Client: My target is AvrStb6 from Zymoseptoria tritici, with this sequence: MHAFKLCAVFSMMAATAFAHKCKPNPPASGYCYYSPTDMRACHHYHECKTPNGACGYNNKGEMVCS

The starting design is an 85-residue minibinder: NLEKLTSIDDLIKAGEELIKEFDELAAKQGKLSKEELIYKNQVKSHLYYLKKMKKKGKKISPQEAKSIGINFAKYKKKLIKAQNQ

Backbone model:
């Protein structure tokens, strides 16, 4: 329970090392911005839920947005 | 030139061709490398987005189209290099 309550583990794993921010684009899954002109589609299982959510690729190459 | 594609239909066609080429590469070498699988999955993410936008009758901006095209060109370059080894 205490390890789970250290939500930093979930947050750090979900938001870890991601220097990029995403923007929702319904009905699609959103975009992760590497620069104003380099927008990369979020994976449909890992949609951008809020503006400026953290995003980045996981080790499978899926764009994980939040 | 993938960087110059502006229509959603052309981008979808380009992405599907990339997937086919990755699958052909896998058949030739037994399986994709980790890096190659990563690139294939990035193409699939763009394809999902493009197909969803098309299904909704929405257009994508020139900026979005260019960004996708640049990424597709990068993946194509990696594919060509792998095919020549």
């Amino acid at each position: 329970m205490h390890a789970f309550k250290l939500c930093a583990v979930f947050s750090m794993m979900a938001a870890t090392a991601f220097a990029h921010k995403c923007k929702p684009n319904p009905p699609a899954s959103g975009y992760c911005y590497y620069s104003p002109t380099d927008m990369r589609a979020c994976h449909h299982y890992h949609e951008c839920k809020t503006p400026n959510g953290a995003c980045g690729y996981n080790n499978k190459g899926e764009m994980v947005c939040s | 030139n993938l960087e110059k594609l502006t229509s959603i239909d052309d981008l979808i066609k380009a992405g599907e061709e990339l997937i086919k080429e990755f699958d052909e590469l896998a058949a030739k070498q037994g399986k994709l490398s980790k890096e190659e699988l990563i690139y294939k999955n990035q193409v699939k993410s763009h394809l999902y987005y493009l197909k969803k936008m098309k299904k909704k009758g929405k257009k994508i901006s020139p900026q979005e189209a260019k960004s996708i095209g640049i990424n597709f060109a990068k993946y194509k370059k990696k594919l060509i290099k792998a095919q020549n080894q």

Where does it sit on the target?

Consultant: Its second and third helices lie across the target's strands and adjoining loops. On helix 2, binder Ile38, Asn41 and Gln42 meet the patch around target Tyr57, Lys60 and Gly61, while binder His46 rests against target Arg40 and Ala41. Binder Tyr49 covers target Ala28 and Tyr31, and binder Lys52, Met53 and Lys56 gather around target Pro27. Helix 3 runs past target Asp38 and Met39. All the structures and binding effects here come from computation, not measurement.

Client: Is the Glu64Asp variant predicted to strengthen or weaken binding?

Consultant: It is predicted to weaken it. Binder Glu64, on helix 3, lies against target Tyr31 and Met39. Aspartate keeps the charge but is one carbon shorter, and the binder can no longer be placed reliably, so reach may matter. The starting design remains the current lead.

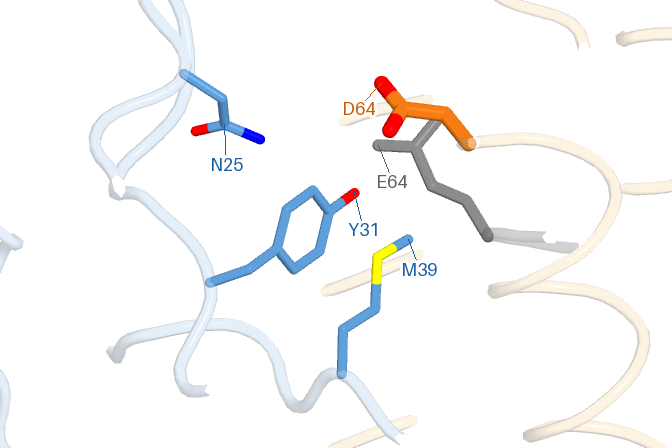
Binder Glu64Asp beside target Tyr31 and Met39, with the old side chain gray, the new one orange and target residues blue. In every panel, a dashed line is a polar contact in that particular model; only those that persist from model to model count as bonds in the text.

Client: Would Tyr49Trp with Glu64Asp be worth keeping?

Consultant: No, predicted binding declines. Tryptophan puts a larger ring where binder Tyr49 meets target Ala28 and Tyr31, and no dependable complex emerges. Since Glu64Asp is unfavorable alone, the tryptophan's own effect is unclear.

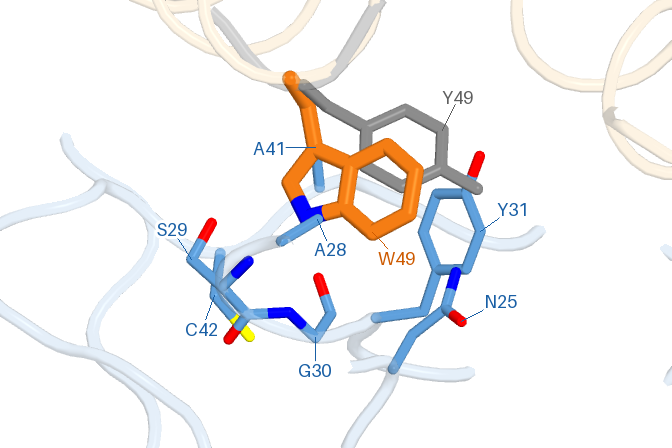
Binder Tyr49Trp, overlaid on the earlier pose, near target Ala28, Tyr31 and Ala41.

Client: In what direction, if any, would Glu64Gln move binding?

Consultant: Downward, in the prediction. Glutamine is long enough to reach target Tyr31 and Met39, yet the binder's placement becomes uncertain. That suggests the negative charge matters as well as the length.

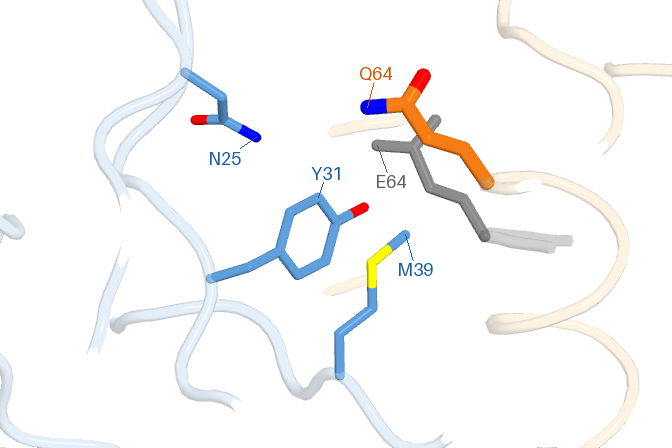
Binder Glu64Gln beside target Asn25, Tyr31 and Met39.

Client: Any binding penalty from Lys58Asp with Glu64Arg?

Consultant: Yes, a predicted penalty, with no clear docking arrangement. Both replacements reverse a charge. Binder Lys58 sits in a loop with no steady target contact, so the arginine facing target Tyr31 and Met39 is the likelier cause, though this variant cannot separate them.

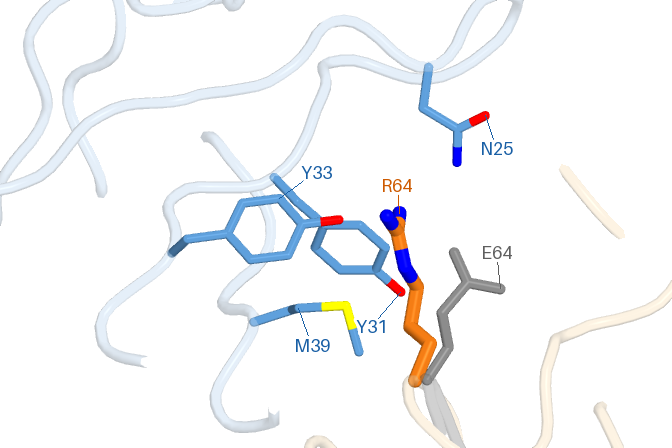
Binder Glu64Arg, overlaid on the earlier pose, near target Tyr31, Tyr33 and Met39.

Client: Does Glu64Val improve binding, or is it a liability?

Consultant: It's a predicted liability. A nonpolar side chain might seem suited to target Tyr31 and Met39, but valine leaves the binding geometry unresolved. Being short and uncharged, it lacks both features that appear useful in glutamate.

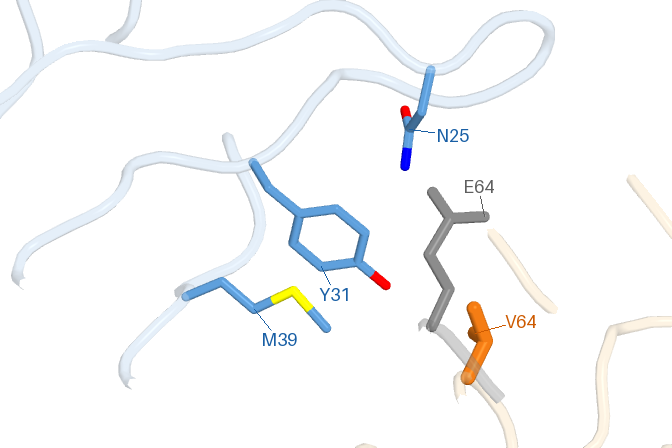
Binder Glu64Val with target Asn25, Tyr31 and Met39.

Client: Should we expect Ile38Glu to strengthen or weaken binding?

Consultant: Neither; predicted binding stays about the same. Binder Ile38 touches target Gly61, and glutamate keeps that contact while also reaching target Tyr57. The binder shifts, gaining a hydrogen bond from its Asn41 to the backbone of target Gly61 but losing packing elsewhere, including its His46 against target Ala41. Gains and losses may cancel, and the starting design stays the current lead.

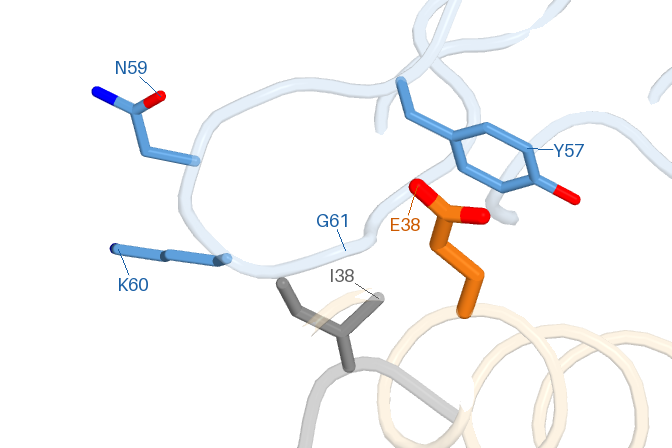
Binder Ile38Glu near target Tyr57, Lys60 and Gly61.

Client: If His46Asp and Tyr49Arg were adopted together, would they be worth keeping?

Consultant: No, computed binding declines. The pair replaces helix 2 rings with charged groups, one by target Arg40 and Ala41, the other by target Ala28 and Tyr31. The resulting complex is too uncertain to show which is responsible.

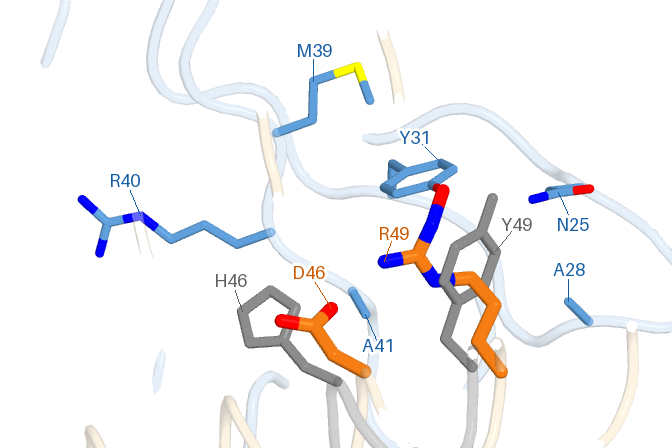
Binder His46Asp and Tyr49Arg with target Ala28, Tyr31, Arg40 and Ala41.

Client: Which way, if any, would Ser67Gly move binding?

Consultant: Downward, as modelled. Binder Ser67, on helix 3, hydrogen-bonds to the backbone of target Met39. Glycine has no hydroxyl and tends to loosen helices, and either could explain why the variant finds no settled position.

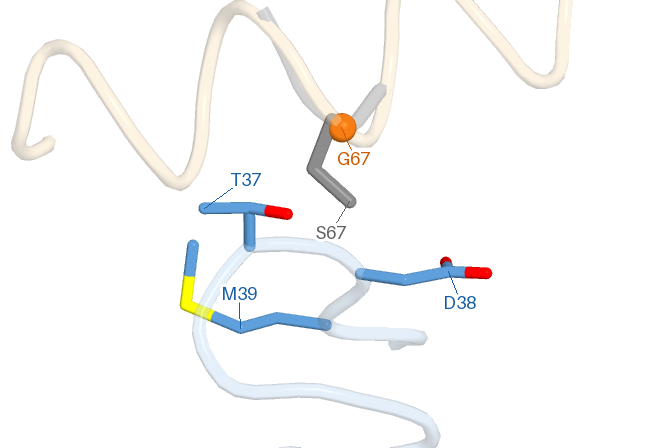
Binder Ser67Gly, overlaid on the earlier pose, beside target Thr37, Asp38 and Met39.

Client: Any binding penalty from His46Asp alone?

Consultant: None; it's a large predicted bonus. Histidine rests against target Arg40 and Ala41, whereas aspartate hydrogen-bonds to the backbone of that alanine. New packing appears too: binder Leu37 against target Lys60, binder Gln42 against target Arg40, and binder Ser45 against target Ala41. A small acceptor plausibly lets helix 2 seat better, and its charge may suit the nearby arginine. This also points to Tyr49Arg as the trouble in the earlier pair. The His46Asp variant becomes the current lead.

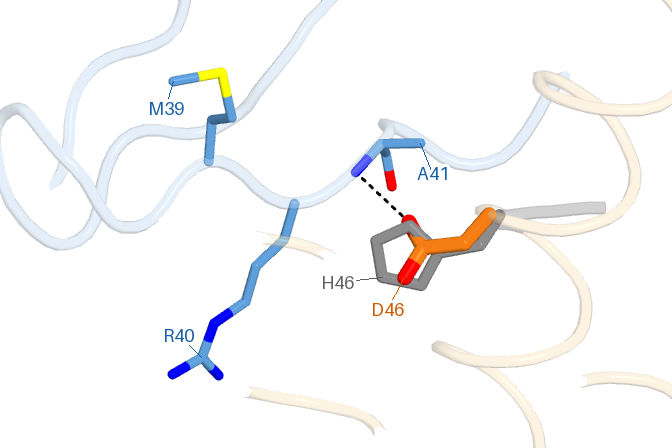
Binder His46Asp beside target Met39, Arg40 and Ala41.

Client: On that lead, is Ser45Gly an improvement or a liability?

Consultant: A serious liability, by prediction. Binder Ser45 fits against target Ala41, and with glycine the complex is no longer well defined. Losing that small contact, or making the middle of helix 2 more flexible, could account for it.

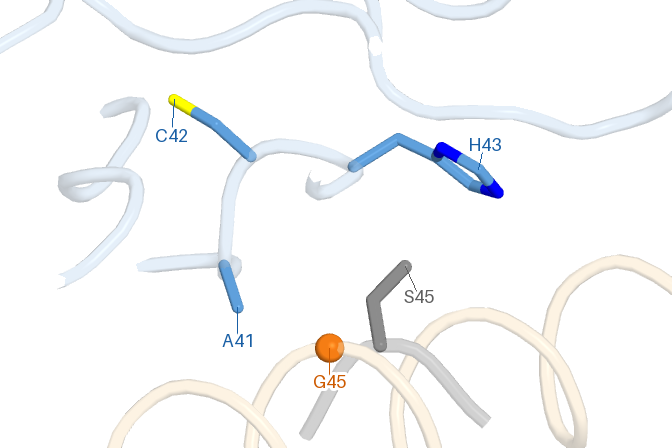
Binder Ser45Gly near target Ala41, Cys42 and His43.

Client: Is Leu37Phe predicted to strengthen or weaken binding?

Consultant: To weaken it greatly. Binder Leu37, on helix 2, leans on target Lys60. A broad, rigid ring may not fit there, but the variant gives no trustworthy structure to confirm a clash.

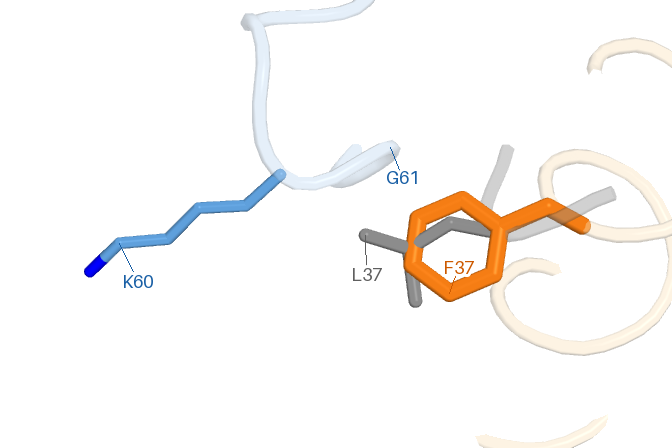
Binder Leu37Phe beside target Lys60 and Gly61.

Client: Would Lys52Leu with Tyr75Phe be worth adopting?

Consultant: No, predicted binding falls sharply, and the docking becomes doubtful. Binder Lys52 lies against target Pro27 and hydrogen-bonds to its backbone, a bond leucine's side chain cannot make. Binder Tyr75, on helix 3, has no consistent target contact, but its hydroxyl could matter within the binder, so neither replacement takes sole blame.

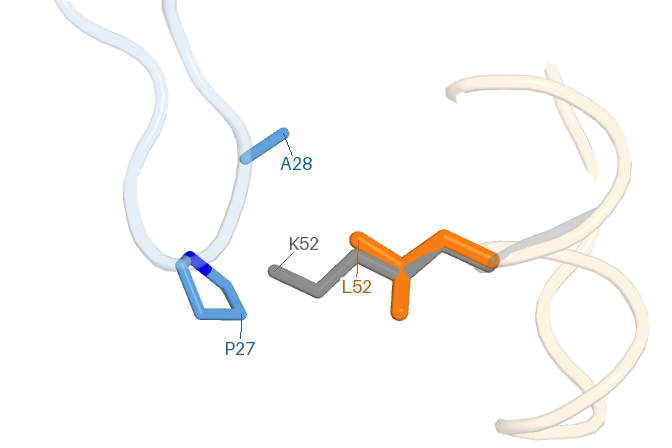
Binder Lys52Leu, overlaid on the earlier pose, near target Pro27 and Ala28.

Client: In what direction, if any, would Ile38Ser take binding?

Consultant: Steeply downward, in the computation. In the current lead, binder Ile38 contacts both target Tyr57 and Gly61. Serine is probably too small to cover that patch, and the binder loses its clear placement.

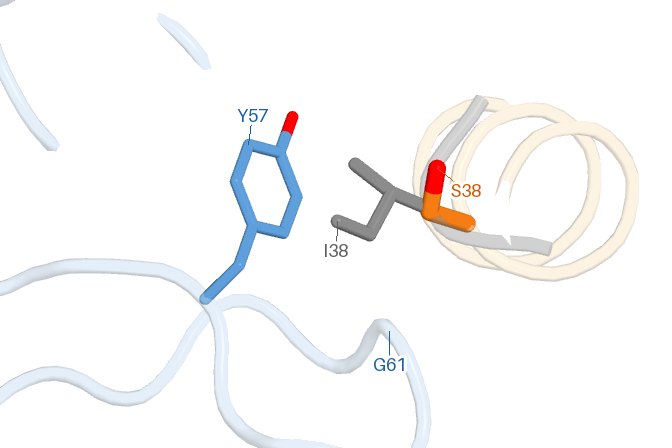
Binder Ile38Ser with target Tyr57 and Gly61.

Client: Any penalty from Asp46Ile with Tyr49Phe?

Consultant: Yes, a heavy predicted one, with no reliable bound arrangement. Isoleucine's side chain cannot hydrogen-bond to the backbone of target Ala41, while phenylalanine retains a ring for target Ala28 and Tyr31 but drops the hydroxyl. I suspect the lost aspartate, although the effects aren't separated.

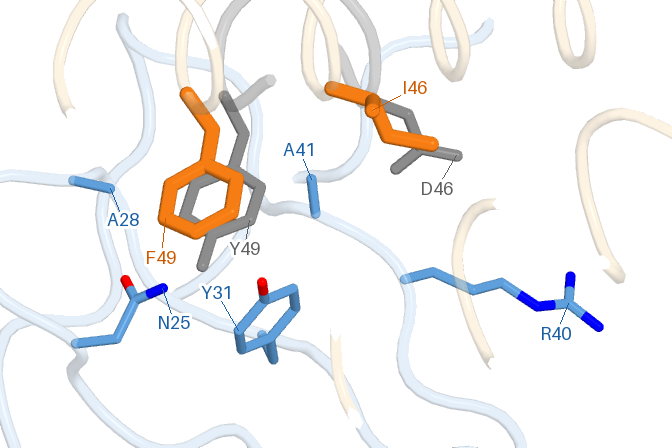
Binder Asp46Ile and Tyr49Phe near target Ala28, Tyr31, Arg40 and Ala41.

Client: Does Lys56Ala improve binding, or is it a liability?

Consultant: It improves predicted binding by a wide margin. Binder Lys56, late in helix 2, rests on target Pro27, which alanine only grazes. The gains come at binder Tyr49, which now hydrogen-bonds to target Asn25 and contacts target Gly30 and Ala41. Meanwhile binder Leu37 leaves target Lys60, and binder Lys52 loses its hydrogen bond to target Pro27. A small, helix-favoring residue may let this end settle better against the target loop. The current lead now carries His46Asp and Lys56Ala.

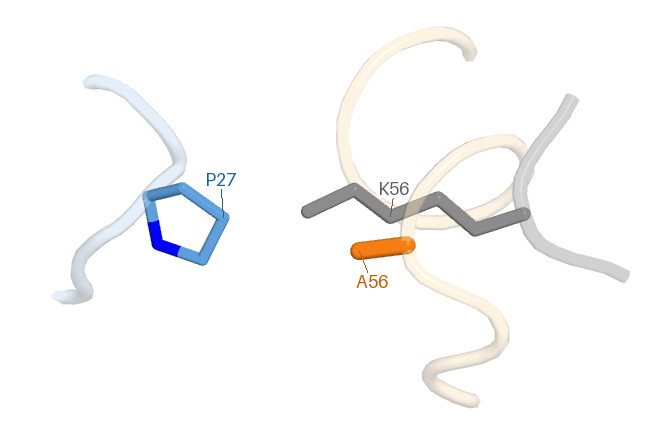
Binder Lys56Ala beside target Pro27.

Client: Would Ile38Asn strengthen or weaken binding from there?

Consultant: It is expected to weaken it. Binder Ile38 sits against target Tyr57, whereas asparagine merely brushes target Lys60 and Gly61. Binder Asn41 also loses its packing with target Gly61, and binder Glu64 its hydrogen bond to target Tyr31. Given the earlier tolerance of glutamate, poor coverage of target Tyr57 seems a better explanation than polarity alone.

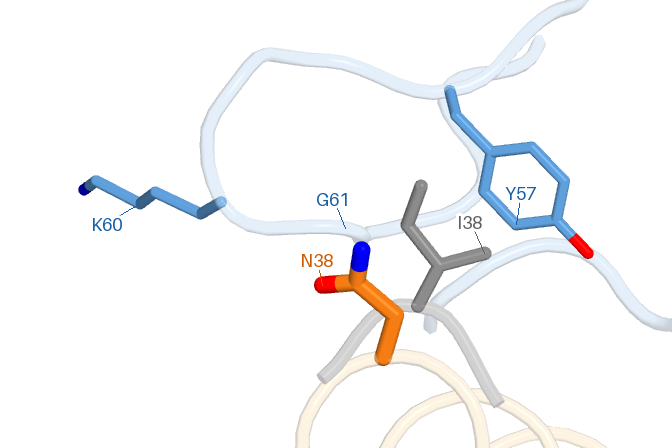
Binder Ile38Asn near target Tyr57, Lys60 and Gly61.

Client: Would Asp46His with Lys52Arg be worth keeping?

Consultant: No, modelled binding drops a long way, and the binder's position becomes unclear. Histidine displaces the aspartate that bonds to target Ala41, and arginine adds bulk where binder Lys52 meets target Pro27 and Ala28. Undoing the favorable His46Asp probably contributes, but the arginine's share is unknown.

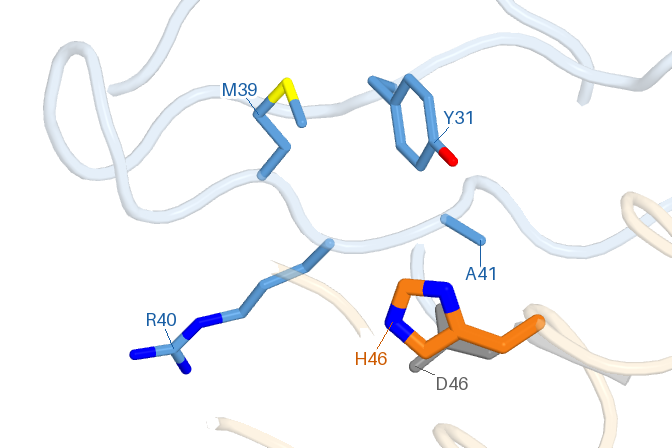
Binder Asp46His with target Tyr31, Met39, Arg40 and Ala41.

Client: Which way, if any, would Tyr49Lys move binding?

Consultant: Far downward, by prediction. Binder Tyr49 now nestles among target Asn25, Ala28, Gly30, Tyr31 and Ala41, and lysine yields no convincing complex. This uncharged patch may tolerate a positive charge poorly, which would also fit the Tyr49Arg result.

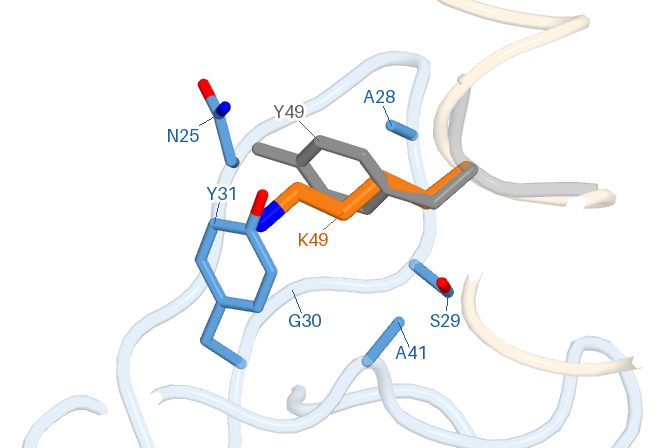
Binder Tyr49Lys, overlaid on the earlier pose, among target Asn25, Ala28, Tyr31 and Ala41.

Client: Any binding penalty from Tyr49Val with Met53Phe?

Consultant: None; it's a predicted bonus. Valine gives up target Asn25 and Gly30 but keeps nonpolar contact with target Ala28, Tyr31 and Ala41. One helical turn along, binder Met53 touches only target Ala28, whereas phenylalanine spreads across target Asn25, Pro27 and Ala28. Binder Ile38, Tyr48 and Glu64 also gain contact with target Gly61, Ser29 and Met39, respectively. The smaller valine may make room for the new ring, but neither can be credited alone. Both join the current lead.

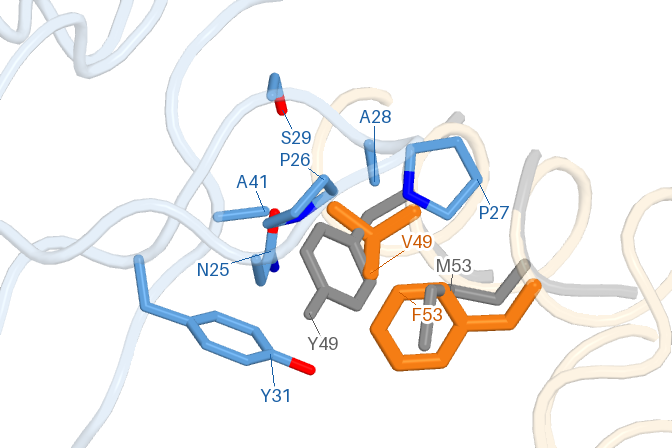
Binder Tyr49Val and Met53Phe near target Asn25, Pro27, Ala28, Tyr31 and Ala41.

Client: Which design comes out best overall?

Consultant: The one carrying His46Asp, Tyr49Val, Met53Phe and Lys56Ala. It has a confidently modelled interface and is predicted to bind far better than the start. Its sequence is: NLEKLTSIDDLIKAGEELIKEFDELAAKQGKLSKEELIYKNQVKSDLYVLKKFKKAGKKISPQEAKSIGINFAKYKKKLIKAQNQ

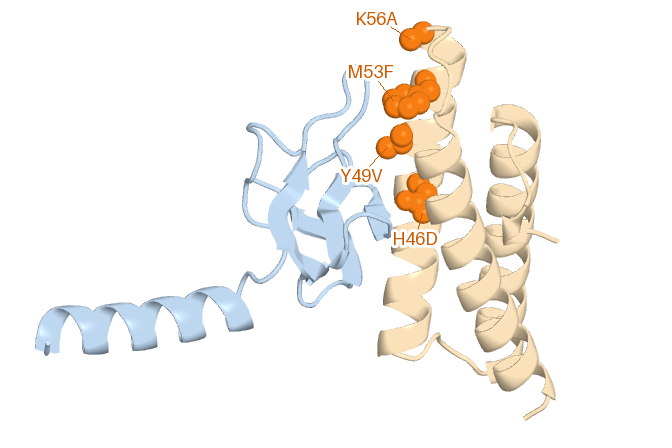
The whole final complex, with the target pale blue, the binder pale orange and side chains that differ from the start as orange spheres.

Client: So what does this target want from a binder?

Consultant: The predictions favor a helix seated closely over target Ala41, with binder Asp46 hydrogen-bonding to its backbone and binder Ser45 fitting alongside. Binder Gln42 bonds to that backbone too, and binder Asn41 to the backbone of target Lys60 and Gly61. Binder position 38 appears to need enough side chain to cover target Tyr57, as isoleucine does.

Toward the target loop from Asn25 to Ala28, they favor nonpolar surface, supplied by binder Val49 and Phe53 as a pair, with a small alanine at binder position 56. On helix 3, they favor glutamate's length and charge at position 64, facing target Tyr31 and Met39, and serine at 67 for the backbone of target Thr37 and Met39.

On the binder, they argue against glycine at 45 or 67, short polar residues at 38, phenylalanine at 37, positive charge at 49, and shortening or neutralizing Glu64. Keeping binder Asp46 and Lys52 is also prudent, though the evidence for that lysine comes only from paired replacements.